# Substitutions in a minibinder against molybdenum cofactor guanylyltransferase

The surface covered by the binder consisted mostly of loops, bordered by short stretches of strand and helix, and mixed nonpolar, polar and charged side chains. It belonged to molybdenum cofactor guanylyltransferase from the Brucella/Ochrobactrum group. All structures and outcomes described here were computed predictions, not experimental measurements.

Target sequence: MPNIKRIAGVIIAGGKSSRMQADGIAGDKFLQLLGAQTVLEQVAARISPQVDHLFINTNTDHHNLPDLSVSVIADTHCNHGGPLVGLKTAFEYARDFPFVLSVTADCPFIPQDLMSRLYERQQKTNAPIVIASSNGQLHPIFGLWKTDLLQPLNTWLEHTDKASVLAFARSIGFEVVDFPFQPLPKTTGIYDPFFNINKAEDLINARKLHEALQ

Starting binder, 63 residues: SKRASDFTFEDYKEYLDFATKFFKENPEEVTELDLPFYDMLVNGYEESLRRGPYGGEDYYDRY

Computed backbone of the complex, before any changes:
Amino acid sequence: MPNIKRIAGVIIAGGKSSRMQADGIAGDKFLQLLGAQTVLEQVAARISPQVDHLFINTNTDHHNLPDLSVSVIADTHCNHGGPLVGLKTAFEYARDFPFVLSVTADCPFIPQDLMSRLYERQQKTNAPIVIASSNGQLHPIFGLWKTDLLQPLNTWLEHTDKASVLAFARSIGFEVVDFPFQPLPKTTGIYDPFFNINKAEDLINARKLHEALQ
Amino acid sequence: SKRASDFTFEDYKEYLDFATKFFKENPEEVTELDLPFYDMLVNGYEESLRRGPYGGEDYYDRY
Repeated sequence: MPNIKRIAGVIIAGGKSSRMQADGIAGDKFLQLLGAQTVLEQVAARISPQVDHLFINTNTDHHNLPDLSVSVIADTHCNHGGPLVGLKTAFEYARDFPFVLSVTADCPFIPQDLMSRLYERQQKTNAPIVIASSNGQLHPIFGLWKTDLLQPLNTWLEHTDKASVLAFARSIGFEVVDFPFQPLPKTTGIYDPFFNINKAEDLINARKLHEALQ
Repeated sequence: SKRASDFTFEDYKEYLDFATKFFKENPEEVTELDLPFYDMLVNGYEESLRRGPYGGEDYYDRY
């Protein structure tokens, strides 16, 4: 039974809103409302109880972010971009923590047992990386990472053509934890806990899910 | 009770195979809330087939 409060959580909040804008929704998708709060706030509410310290990695204008009373850390300069650079920033910021739990800002229904199940697998295997899956699909940004991977990550980034989270994870080796679909109350429906919001239809469906889960 | 919510499912296909049969055999158990979620899950399943095991292009949309 781990009583150790040694997990830093990072919400990787980036990505282009091009599909959302093509559907007539302006601005960053994680700032759209889902119930009474933004998508970002809903993600933070889901992950905050699972970690000892929560921060947000984004290069988005800080003036547009809701007040979450957490640190907002932008990427340092790198020859690469993307979520792997965000993970590098997270390892640098949280270097005093043995582990970082990463999630994205566009998945507001992540499992409430995400950290505990990834951590259980990590402790049994001593794996440096544990990645979530659902529906036969890996979710490489949803992972538990040893923070001392920073040096191997820097070395890998110097020699890679692409800053792919999955490619880096494969170069190190990782374990997988599969998460089942969750039931909805008072209906026959289920949902993928890693359902993500990329386009206007997704936001409509997320709002239906949010209402069903209340 | 024979509601679908009394069962657990691992993925889209397992649910849709069950739900198609369950609703055909138990039409009185279908509520007005079931149809919108069923339609959403059909669309999600079809998208998952197009994307493959690594999420396809959605990975880059998260950056």

Each variant was made from, and compared with, the best design up to that point, called the parent sequence.

## 1. S48Q

For the S48Q variant, binding was expected to be weaker than that of the starting sequence. The substitution placed a longer polar side chain in binder helix 2. Neither design could be positioned reliably on the target, so no contacts explained the difference. Serine was retained.

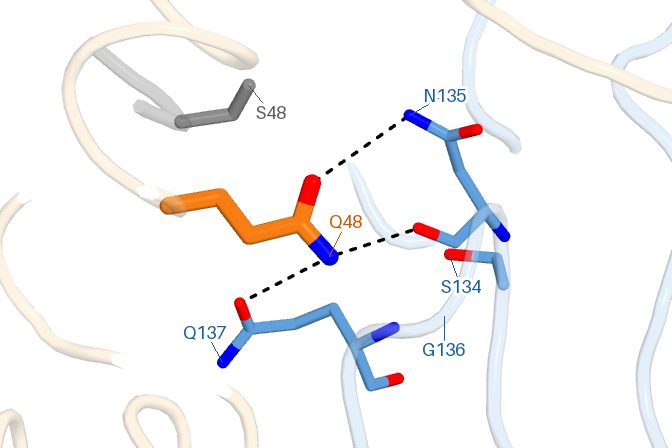
Binder S48Q near target S134, N135, G136 and Q137, with the old side chain gray, the new one orange and target residues blue. Only one of the repeated predictions is pictured each time, with dashes for its possible hydrogen bonds; the discussion ignores those that don't recur across predictions.

## 2. E10H/D11S

E10H/D11S, applied to this binder, was predicted to yield much tighter binding. The binder now adopted a well-defined pose. In the loop before helix 1, its H10 hydrogen-bonded to target D178, rested on target P180 and paired backbones with target N135, which binder S11 also touched. Removing negative charge near target D178 may have relieved repulsion, although neither substitution could be credited alone. Both were carried forward.

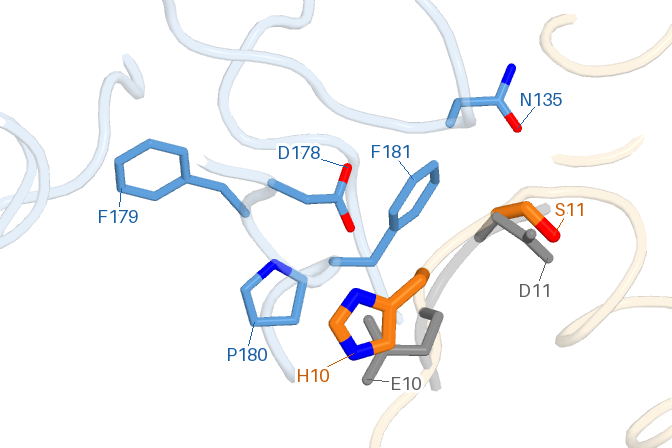
Binder E10H/D11S with target N135, D178, F179, P180 and F181.

## 3. G44L

Following G44L, the complex was predicted to be more stable. The glycine in binder helix 2 had made no persistent contact, whereas leucine packed against target F195. Leucine probably buried nonpolar surface and may also have steadied the helix. Elsewhere, binder Y59 gained contact with target R19 and N198, while binder F37 left target L209. G44L joined the parent sequence.

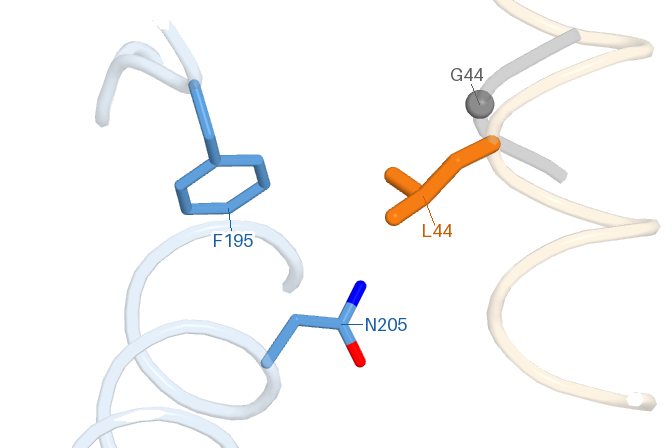
Binder G44L with target F195 and N205.

## 4. L41Q/L44I

In the L41Q/L44I variant, the binder's predicted hold on the target was weaker. In helix 2, binder Q41 kept the packing on target I190 and added a hydrogen bond to its backbone, while binder I44 still met target F195. However, the pose shifted, and binder G52 and P53 lost their hydrogen bonds to target Q137 and L138. The β-branched isoleucine may have seated the helix differently, but its effect was not isolated. Neither substitution was kept.

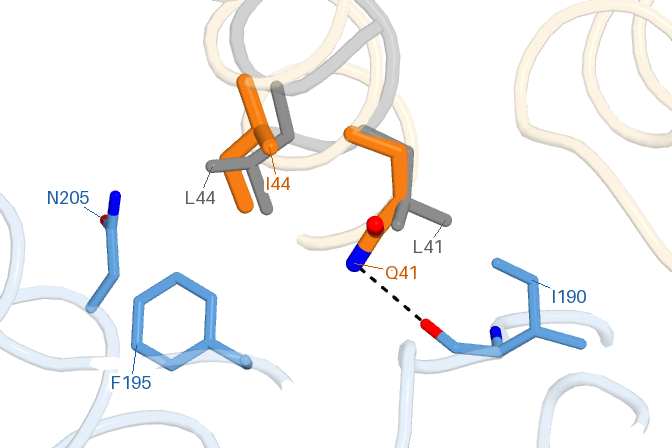
Binder L41Q/L44I with target I190, F195 and N205.

## 5. K2Y/E47H

With K2Y/E47H, the binder was expected to bind far less avidly. In the binder's N-terminal loop, position 2 lost its backbone hydrogen bond with target T188. In helix 2, binder E47 had formed a salt bridge with target K199 beside the like-charged target D202, and histidine only grazed them. Packing on target T187 and R19 also decreased. Which loss mattered was unclear, and the pair was discarded.

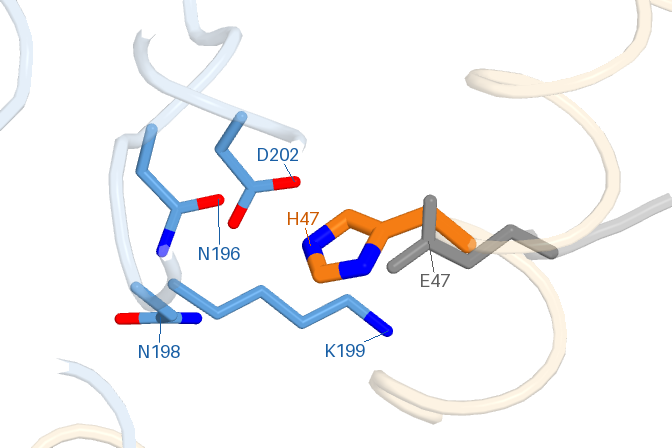
Binder E47H with target N196, N198, K199 and D202.

## 6. H10F/G52H

For the H10F/G52H variant, predicted binding was far weaker than the parent's. Both binder loop residues had made hydrogen bonds, H10 to target N135 and D178 and G52 to target Q137, but the variant had no reliable pose. Phenylalanine may have been too bulky, or histidine may have disfavored a backbone shape open to glycine. The parent sequence stood.

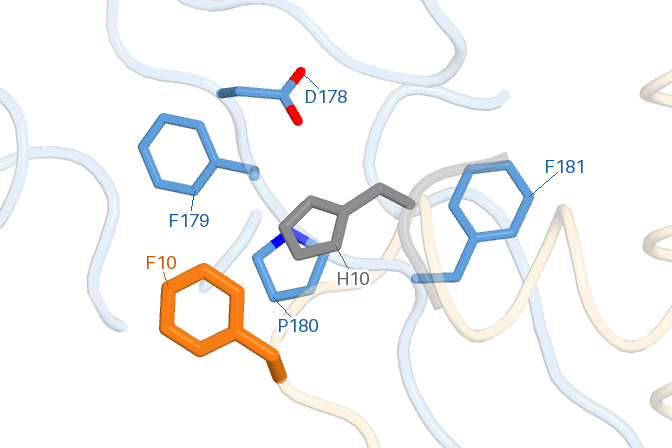
Binder H10F, with the variant laid onto the parent's pose, near target D178, F179, P180 and F181.

## 7. T8M/Y63N

T8M/Y63N yielded a binder predicted to be equivalent to the parent. Methionine at binder loop position 8 lay against target P180, as threonine had. At the binder's C-terminus, asparagine gave up tyrosine's packing on target G15, K16 and P83 and only brushed target G82, suggesting that this ring was dispensable. Neither substitution was adopted.

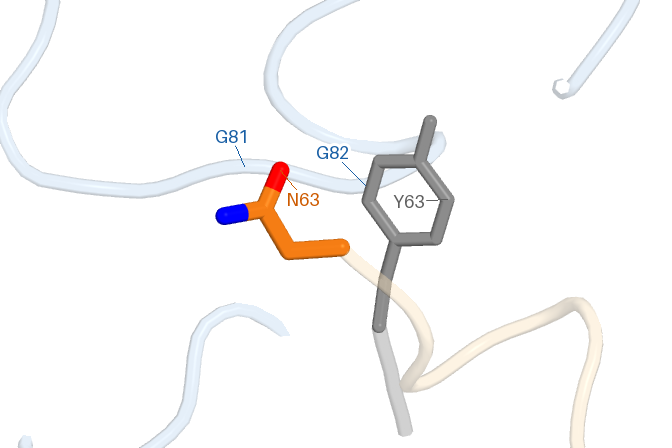
Binder Y63N, with the parent laid onto the new pose, near target G81 and G82.

## 8. P36E/L41N

Following P36E/L41N, the modelled complex was more stable. In helix 2, binder P36 had lacked a steady partner, whereas glutamate formed a salt bridge with target K208. Binder N41 exchanged leucine's packing on target I190 for a hydrogen bond to its backbone. Binder D34, F37 and M40 also gained contacts with target T187, L209 and K208, respectively, although binder F9 and Y59 lost some packing. The pair appeared to seat the helix better, and both substitutions were carried forward.

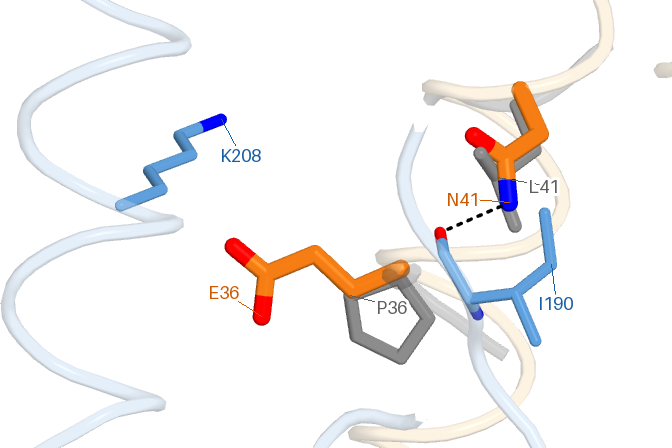
Binder P36E/L41N with target I190 and K208.

## 9. F37V/E47I

In the F37V/E47I variant, the binder's computed grip was weaker. Binder F37, in helix 2, had nestled among target L184, K208, L209 and A212, but valine reached only target L184 and G189. Binder I47 touched target E201 in place of the salt bridge to target K199. The pose moved, also breaking the bridge between binder E36 and target K208. Valine was plausibly too small for this patch, though it was not tested alone. The parent sequence was retained.

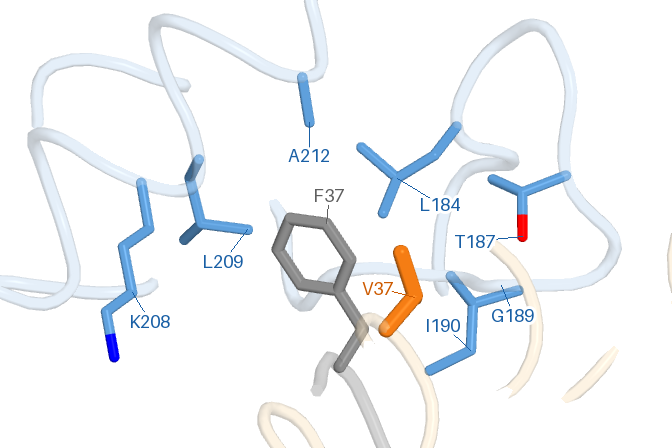
Binder F37V with target L184, G189, K208, L209 and A212.

## 10. Y15L/E36W

With Y15L/E36W, the binder was predicted to engage the target less avidly. In binder helix 1, leucine packed on target F181 and I190 but lacked tyrosine's hydrogen bond to the backbone of target T188. Binder W36 lay against target N205 and K208 without the former salt bridge. The new packing apparently did not compensate for the lost polar interactions, and both substitutions were dropped.

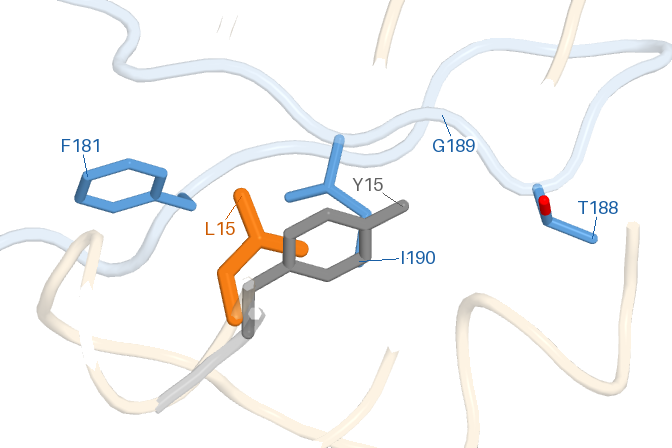
Binder Y15L with target F181, T188, G189 and I190.

## 11. H10V/F22L

For the H10V/F22L variant, binding was expected to be on par with the parent's. Binder V10 kept the backbone hydrogen bond with target N135 but lost the contacts with target D178 and P180. Position 22, in binder helix 1, only skimmed target T188 with either residue. The earlier gain from E10H/D11S may therefore have owed more to removing acidic residues than to histidine itself. The parent sequence was unchanged.

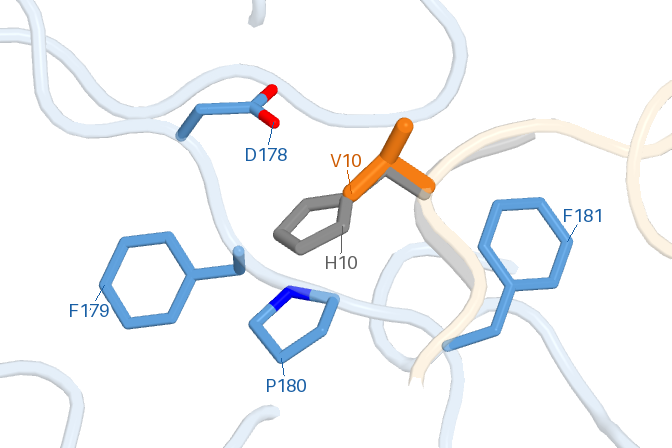
Binder H10V with target D178, F179, P180 and F181.

## 12. R62K

R62K, applied to the parent, gave equivalent predicted binding. In the binder's C-terminal loop, R62 had shared a backbone hydrogen bond with target G15, whereas lysine made no lasting contact. Binder R51 lost its hydrogen bond to target N196, and binder Y60 gained packing on target I141. The tail seemed able to rearrange at little cost. Arginine was retained.

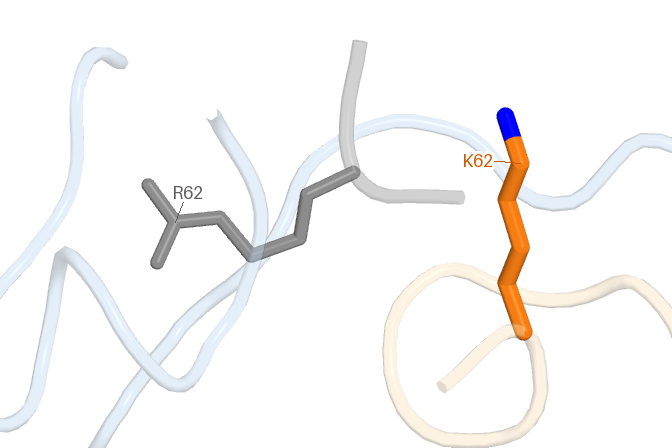
Binder R62K, with the parent laid onto the new pose and no target residue close enough to be drawn.

## 13. E47N/D58L

Following E47N/D58L, the complex was predicted to be about equally stable. The salt bridges from binder E47 in helix 2 to target K199 and from binder loop residue D58 to target R19 both disappeared. Less repulsion from target D202 and a new hydrogen bond between binder N43 and target E201 may have compensated, or the bridges may have contributed little. The pair was not adopted.

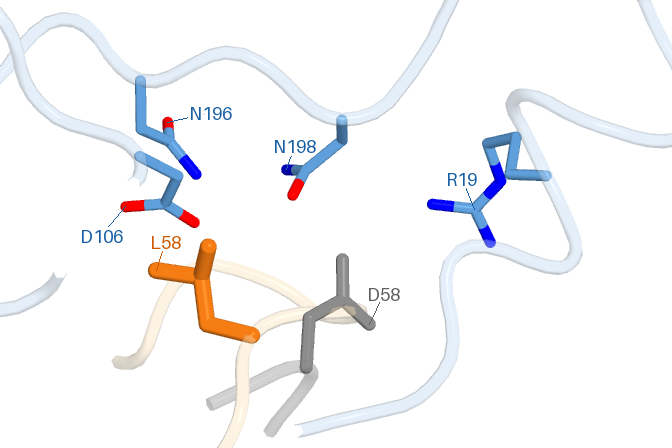
Binder D58L with target R19, D106, N196 and N198.

## 14. F23H/Y54A

In the F23H/Y54A variant, the binder's predicted hold was essentially unchanged. Position 23, in binder helix 1, remained at the fringe of target T188. Binder loop residue Y54 had packed on target L138 and L166; in a shifted pose, alanine instead met target H139 through packing and a backbone hydrogen bond, possibly offsetting the missing ring. The parent sequence stood.

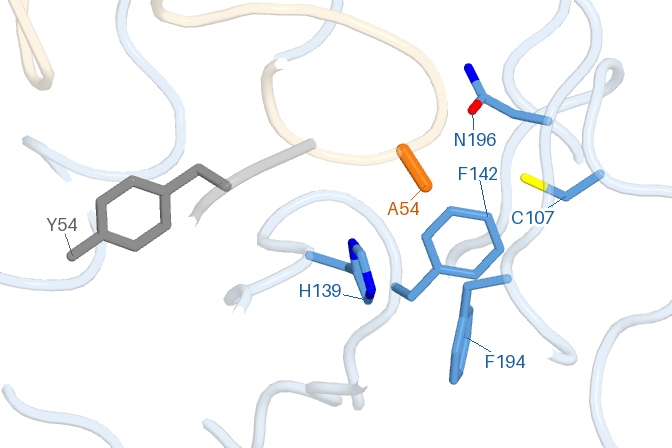
Binder Y54A, with the parent laid onto the new pose, near target C107, H139, F142, F194 and N196.

## 15. E47D/Y54H

With E47D/Y54H, the binder was expected to bind much as before. The shorter acid at binder position 47 preserved both the salt bridge to target K199 and the proximity to target D202. Binder H54 still packed on target L138 but not L166, and binder E57 gained a salt bridge with target K162. The similar chemistry probably explained the tolerance. Neither substitution was kept.

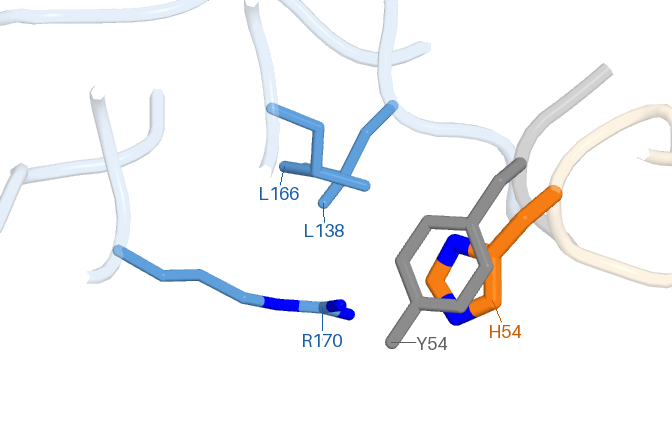
Binder Y54H with target L138, L166 and R170.

## 16. Y12S/P53E

For the Y12S/P53E variant, predicted binding was weaker than the parent's. In binder helix 1, serine hydrogen-bonded to target N135 but lost tyrosine's packing on target N135 and F181. Binder loop position 53 lost its backbone pairing with target L138, and the pose shifted, separating binder E36 and F37 from target K208. Losing either the aromatic ring or proline's rigidity could have been responsible. The variant was set aside.

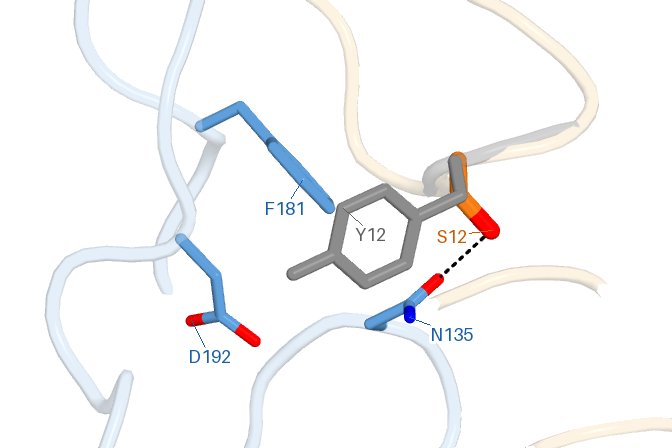
Binder Y12S with target N135, F181 and D192.

## The best design and the target's preferences

The best design carried E10H/D11S/P36E/L41N/G44L and was predicted to bind far more strongly than the starting sequence.

Final sequence: SKRASDFTFHSYKEYLDFATKFFKENPEEVTELDLEFYDMNVNLYEESLRRGPYGGEDYYDRY

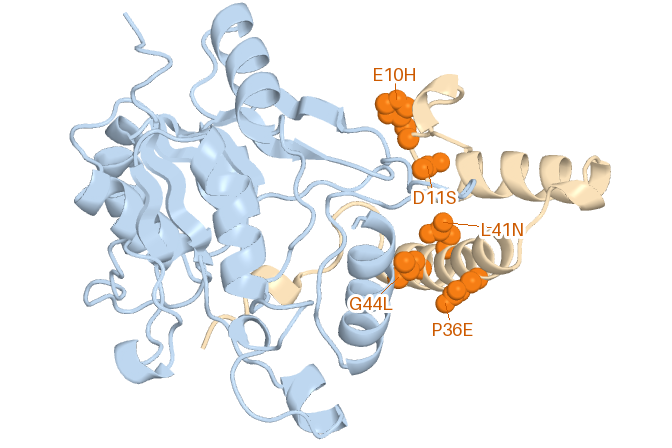
The whole final complex, with the target pale blue, the binder pale orange and side chains that differ from the start as orange spheres.

The predictions favored an interface centered on binder helix 2, with leucine at position 44 against target F195 and a large aromatic residue at 37 against target L184, L209 and A212. They also favored binder E36 facing target K208, together with the short amide of binder N41 at the backbone of target I190. Of these gains, only that from L44 was isolated.

Paired substitutions further pointed to uncharged residues at binder positions 10 and 11, tyrosines at 12 and 15 against target F181 and T188, and the binder's G52–P53 loop along target Q137 and L138. Binder positions 8, 22, 23, 54, 58, 62 and 63 tolerated the replacements tried, and position 47 accepted aspartate or asparagine.

The predictions disfavored the binder's acidic E10/D11 pair near target D178 and, in the starting background, S48Q. They also disfavored combinations that shrank binder Y12, Y15 or F37 or replaced G52 or P53, as well as L41Q/L44I and K2Y/E47H.